The target is the FAD assembly factor SdhE from Gammaproteobacteria.

Target sequence: MISNEERNRLCWRSRRGVLELDLLLGPFIQEMYEALTPEQRKTYALLLEQEDTDLLDWFARKKVAENDSLQKLVDIILDHA

Starting minibinder sequence: LREFRRAVDILARELKRVKEGGAPLSEGYFADIDSQLRAALRLYADLARRDREASRLYRRFEFLHTLFRRAARKWRAAQ

Predicted structure:
């Protein structure tokens, strides 16, 4: 049985190849996966589907994400950093 | 453009040092980093409006600026 396959997939996909994003996202998901609700984990998966330029703009507070759940998660990630 | 890319890479690695405990943190250290970040943002702002790669690098620089400011706030609060 594959235990916590979702966690492993999210951790793997958190490696964006942009150092500052990797330094933010990697530690976040490794440390916080268990504390996130199932809905927050789903929202994180959606976040990982976004373009790096959108991620950079949101985390630099240049843009607000249109999806309220997504923006709340952006805030949580930044607070964890 | 080459110099901008290098500057982004250098600051990203410096952030890594800050997070891993390898940087000699002080008010002066953060002030110098902030000054460099702000100067670069001013210097490359026009190029970032005209060039797609420079625009992406500019977004990285803005994010790095945010992360350094957060690191400075956390460091200062711990003093």
């Amino acid at each position: 049985m594959i235990s916590n396959e979702e966690r492993n997939r999210l951790c793997w996909r958190s490696r964006r190849g942009v150092l500052e994003l990797d330094l933010l996202l990697g530690p976040f998901i490794q440390e916080m996966y268990e504390a996130l609700t199932p809905e927050q984990r789903k929202t994180y998966a959606l976040l990982l589907e976004q373009e790096d330029t959108d991620l950079l703009d949101w985390f630099a507070r240049k843009k607000v994400a249109e999806n309220d759940s997504l923006q709340k998660l952006v805030d949580i990630i930044l607070d964890h950093a | 453009l080459r110099e901008f890319r290098r500057a982004v890479d250098i600051l990203a690695r410096e952030l890594k040092r800050v997070k891993e405990g390898g940087a000699p943190l002080s008010e002066g250290y953060f002030a110098d980093i902030d000054s460099q970040l702000r100067a670069a943002l001013r210097l490359y702002a026009d190029l970032a409006r005209r060039d797609r790669e420079a625009s992406r690098l500019y977004r990285r620089f803005e994010f790095l600026h945010t992360l350094f400011r957060r690191a400075a706030r956390k460091w200062r609060a711990a003093q």

All structures and binding outcomes described here are computed predictions, and none has been measured in an experiment.

## Round 1: Arg70Ile

The complex formed with the binder bearing Arg70Ile is predicted to be far tighter than the starting one. On binder helix 3, Arg70 packs against target Leu78 and hydrogen-bonds to its backbone, but sits near the target's positively charged Arg61. Isoleucine rests against target Ala81 instead. Relief of charge repulsion, together with a suitable nonpolar fit, plausibly outweighs the lost hydrogen bond. This variant becomes the current lead.

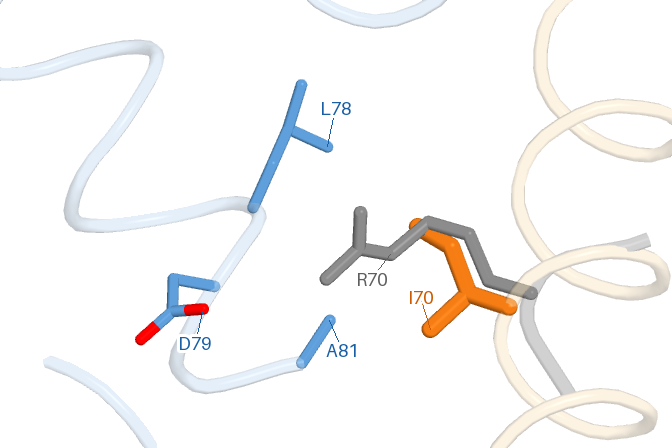
Arg70Ile, with the old side chain in gray, the new one in orange, and target Leu78, Asp79 and Ala81 in blue. Only one of the repeated predictions is pictured each time, with dashes for its possible hydrogen bonds; the text counts only contacts that most of the models share.

## Round 2: Arg59Gly

Introducing Arg59Gly into the current lead decreases its predicted affinity. Arg59, on helix 3, lies against target Thr53 and Leu56 and forms a salt bridge with Asp57, whereas glycine only grazes Leu56. An unfavorable approach between binder Glu62 and target Asp57 also disappears, but this apparently cannot repay the lost packing and charge pairing. Arg59 stays.

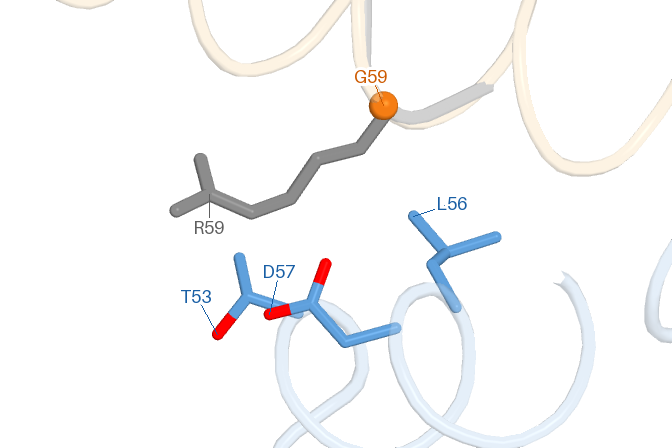
Arg59Gly beside target Thr53, Leu56 and Asp57.

## Round 3: Lys19Arg

Were the current lead to take on Lys19Arg, the expected result would be weaker binding. Lys19, on helix 1, leans on target Leu23. Arginine keeps that contact and adds a hydrogen bond to the Leu23 backbone, so the contacts do not explain the decline. The mutation is set aside.

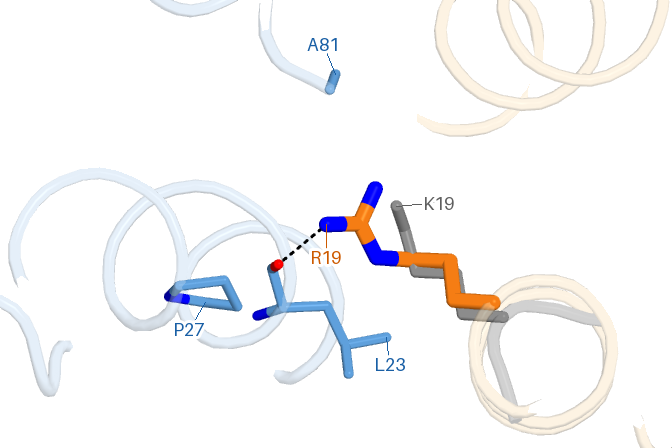
Lys19Arg with target Leu23, Pro27 and Ala81.

## Round 4: Ala12Lys

The predicted effect of Ala12Lys on target engagement is a large reduction relative to the current lead. The methyl group of Ala12, on helix 1, sits against target Leu19. With lysine there, the binder cannot be placed on the target with confidence. A long, charged side chain probably fits poorly at such a close nonpolar contact, and alanine is retained.

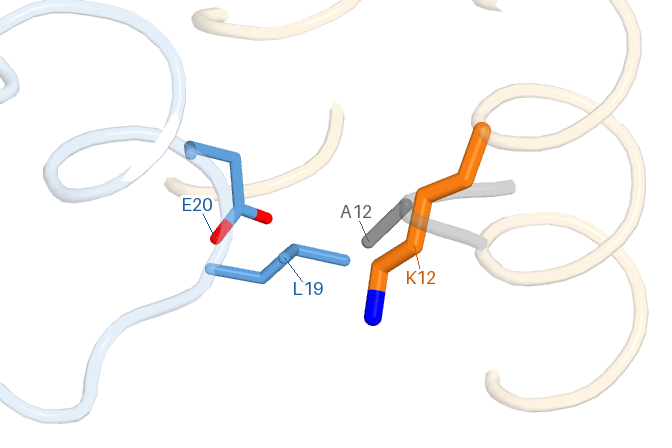
Ala12Lys near target Leu19 and Glu20.

## Round 5: Phe61Leu

With Phe61Leu, the modelled complex is tighter than that of the current lead. Neither phenylalanine nor leucine at this helix 3 position touches the target consistently, so the contacts offer no explanation. An indirect effect on how the binder's helices settle together is possible. Leu61 joins Ile70 in the current lead.

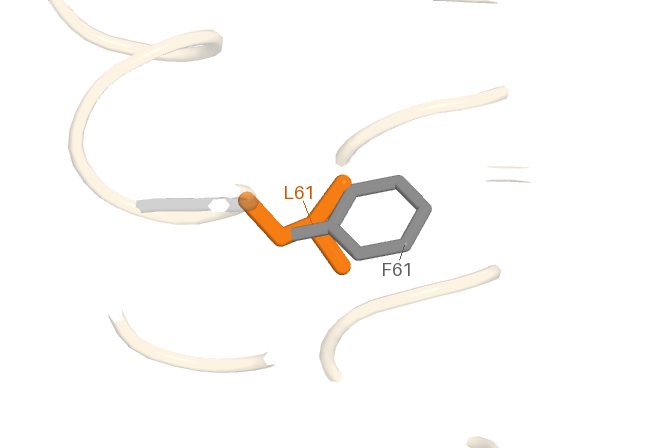
Phe61Leu, with no target residue near enough to be drawn.

## Round 6: Lys74Phe

Introducing Lys74Phe sharply lowers the current lead's computed affinity. Lys74, on helix 3, donates hydrogen bonds to the backbone of target Asp79 and Ala81 and also packs against Ala81. The phenylalanine variant has no reliable bound arrangement, plausibly because its ring cannot supply those bonds. Lys74 is kept.

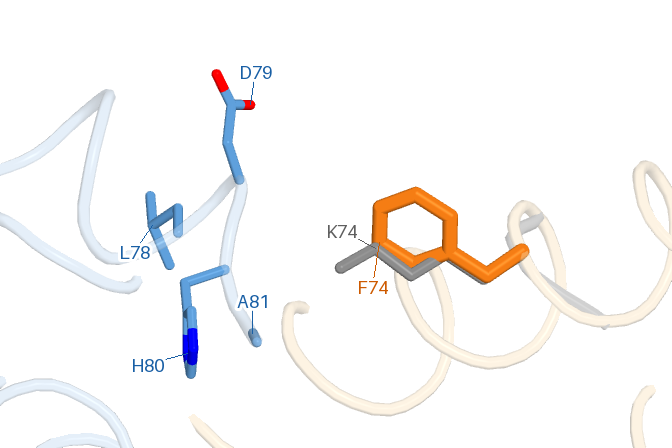
Lys74Phe laid onto the earlier design's pose, with target Leu78, Asp79, His80 and Ala81.

## Round 7: Lys74Trp

Were the current lead to adopt Lys74Trp, a large loss of binding would be expected. The lysine's bonds to target Asp79 and Ala81 are again given up, and the binder's placement becomes uncertain. Tryptophan has a hydrogen-bond donor, but its rigid, bulky ring seems a poor substitute for a flexible chain ending in an ammonium group. The lead is unchanged.

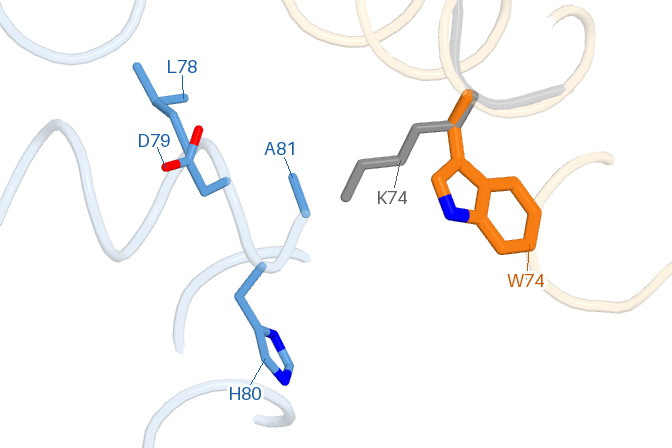
Lys74Trp superimposed on the earlier design's pose, beside target Leu78, Asp79, His80 and Ala81.

## Round 8: Leu64Lys

Leu64Lys leaves predicted target engagement far below that of the current lead. Leu64, on helix 3, packs against target Glu20. Although lysine could in principle pair with that acid, no dependable model of the complex emerges. Binder Arg60 already forms a salt bridge with Glu20, so the mutation may crowd two positive charges together while removing useful nonpolar packing. Leucine stays.

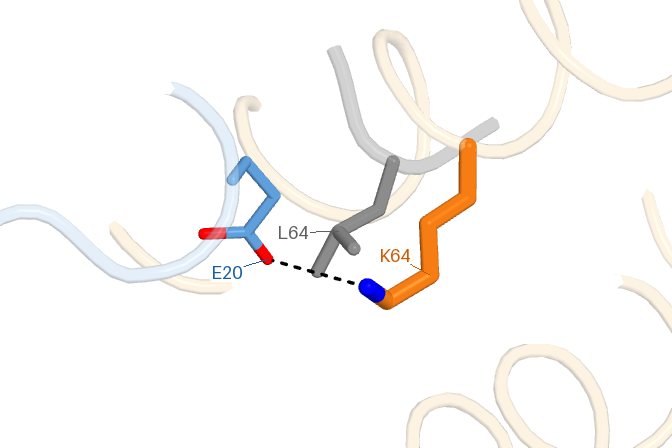
Leu64Lys next to target Glu20.

## Round 9: Lys19Arg with Leu61 present

The complex bearing Lys19Arg is predicted to be looser than that of the current lead, which now includes Leu61. As before, arginine preserves the lysine's contact with target Leu23 and adds a hydrogen bond to its backbone. The contacts again leave the loss unexplained, and Lys19 remains.

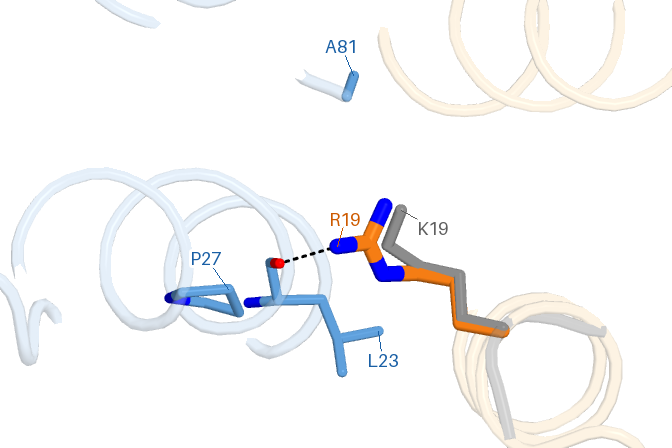
Lys19Arg alongside target Leu23, Pro27 and Ala81.

## Round 10: Arg60Met

Introducing Arg60Met greatly decreases the current lead's predicted affinity. From helix 3, Arg60 lies against target Val18, Glu20 and Leu56 and pairs its charge with Glu20. The methionine variant finds no convincing position on the target. Since methionine offers a long nonpolar chain without the charge, the salt bridge is probably the important loss. Arg60 is retained.

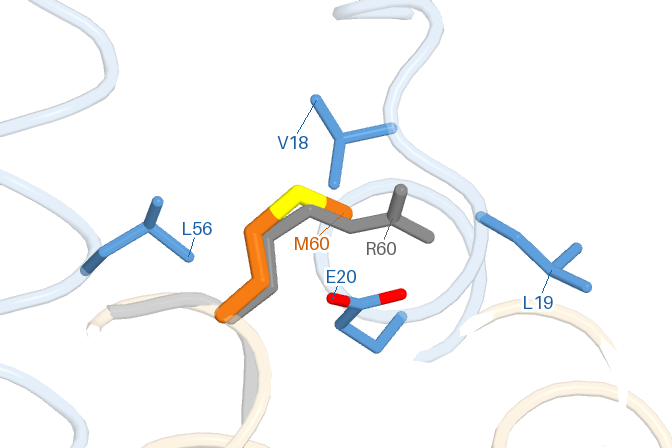
Arg60Met laid onto the earlier design's pose, with target Val18, Leu19, Glu20 and Leu56.

## Round 11: Ala12Leu

Were the current lead to take on Ala12Leu, its computed binding would be far weaker. Leucine keeps the alanine's contact with target Leu19 and also reaches Glu20. Elsewhere, however, binder Lys16 and Lys19 lose their hold on target Leu23, and binder Leu64 parts from Glu20. The extra bulk appears to wedge the surfaces apart, so Ala12 stays.

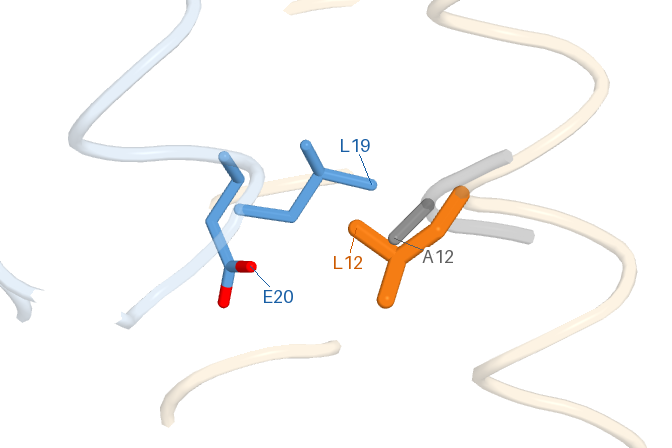
Ala12Leu beside target Leu19 and Glu20.

## Round 12: Lys19Trp

The modelled effect of Lys19Trp is much poorer target engagement than the current lead's. Where lysine touches target Leu23, tryptophan spreads across Leu23, Leu24 and Ala81. The broader contact does not account for the loss, though this result and those for arginine suggest that a large, flat end group suits the site poorly. The mutation is dropped.

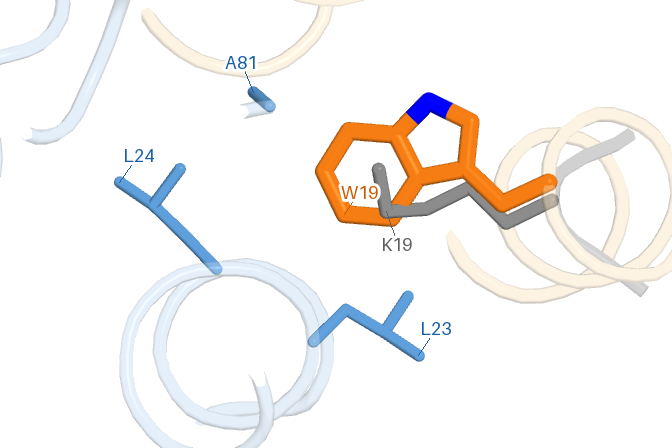
Lys19Trp with target Leu23, Leu24 and Ala81.

## Round 13: Arg13Met

The complex bearing Arg13Met is predicted to be about as tight as that of the current lead. Arg13, on helix 1, only brushes target Leu19, while methionine packs against it. The position seems peripheral, with little to gain from a closer nonpolar contact. The lead keeps Arg13.

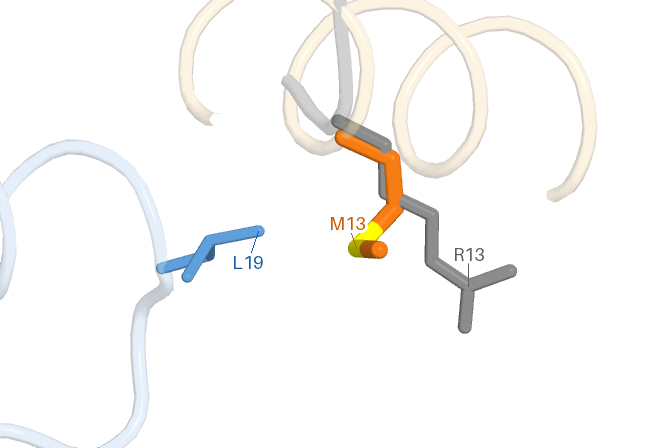
Arg13Met near target Leu19.

## Round 14: Ile70Val

Introducing Ile70Val causes a large drop in predicted affinity. In the current lead's model, Ile70 rests on target Leu78, whereas valine, one carbon smaller, meets Ala81. Both residues are uncharged, so side-chain reach probably matters here as well as charge. The contacts only partly explain so large an effect, since isoleucine itself meets Ala81 in other models. Ile70 is kept.

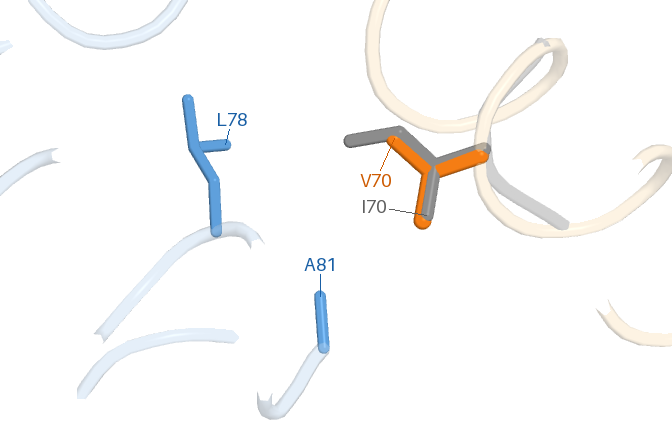
Ile70Val with target Leu78 and Ala81.

## Round 15: Ala12Ser

Were the current lead to adopt Ala12Ser, essentially no change in binding would be expected. Serine preserves the contact with target Leu19 and adds a hydrogen bond to Glu20. Unlike lysine and leucine, it seems small enough to fit, while its new bond may only offset the cost of taking a hydroxyl group out of water. Alanine remains.

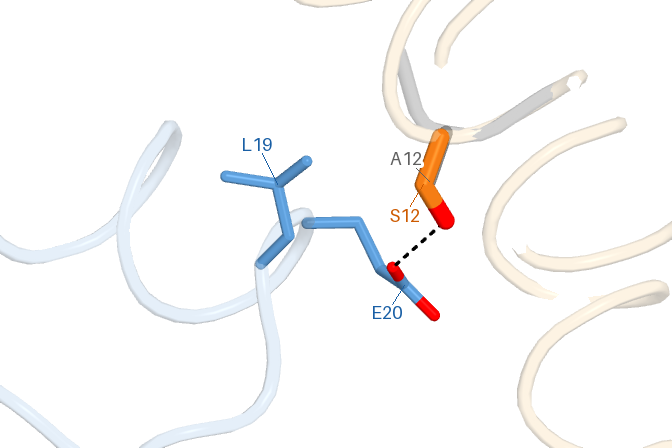
Ala12Ser next to target Leu19 and Glu20.

## Round 16: Arg59Glu

The computed effect of Arg59Glu is a steep fall in target engagement relative to the current lead. Glutamate still touches target Leu56, but loses Thr53 and puts a negative charge beside Asp57, the arginine's salt-bridge partner. Binder Arg60 also loses contact with Leu56. Together with the glycine result, this suggests that the site favors a long, positive side chain. Arg59 stays.

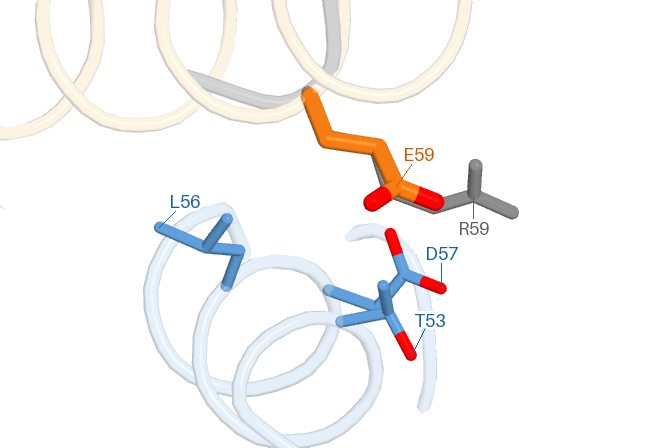
Arg59Glu beside target Thr53, Leu56 and Asp57.

## Round 17: Arg56Phe

With Arg56Phe, the complex is predicted to be tighter than that of the current lead. Binder Arg56, on helix 3, makes only glancing contact with target Thr53. Phenylalanine settles against target Val18, Asp52, Thr53 and Leu56, probably covering a partly nonpolar patch that arginine leaves largely unused. The mutation is carried forward.

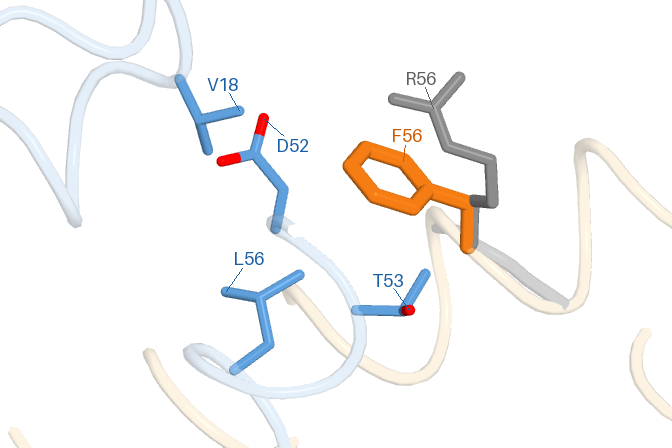
Arg56Phe with target Val18, Asp52, Thr53 and Leu56.

## The resulting design

The best design overall combines Arg56Phe, Phe61Leu and Arg70Ile. It is predicted to bind far better than the starting design, and its interface is modelled with confidence.

Final sequence: LREFRRAVDILARELKRVKEGGAPLSEGYFADIDSQLRAALRLYADLARRDREASFLYRRLEFLHTLFRIAARKWRAAQ

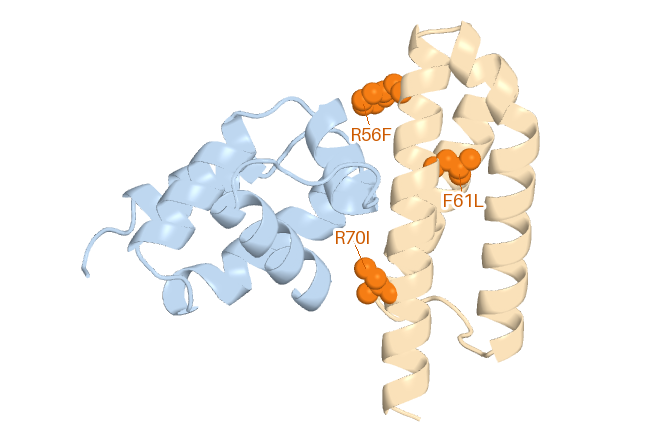
The whole final complex, with the target in pale blue, the binder in pale orange and the side chains that differ from the start as orange spheres.

## What SdhE asks of a binder

The predictions favor an interface carried mainly by binder helix 3, with nonpolar packing flanked by matched charges. Phe63, which is never varied, lies against target Glu20, Leu21, Leu24, Leu56, Phe59 and Ala60. Around it, the binder does best with an aromatic ring at 56, leucine at 64 and isoleucine at 70. Arginines at 59 and 60 pair with target Asp57 and Glu20 respectively, and lysine at 74 hydrogen-bonds to the target backbone from Asp79 to Ala81. Leucine is preferred to phenylalanine at binder position 61, although it makes no steady contact.

On binder helix 1, the predictions favor a small residue, alanine or serine, at 12 against target Leu19, and lysine at 19, which joins binder Leu15 and Lys16 around target Leu23. They argue against added bulk at binder positions 12 and 19, loss of the positive charge at 59 or 60, lysine at 64, arginine or the shorter valine at 70, and aromatic rings at 74. Added contacts alone are a poor guide to predicted affinity, because the size and charge of each side chain must also suit its site.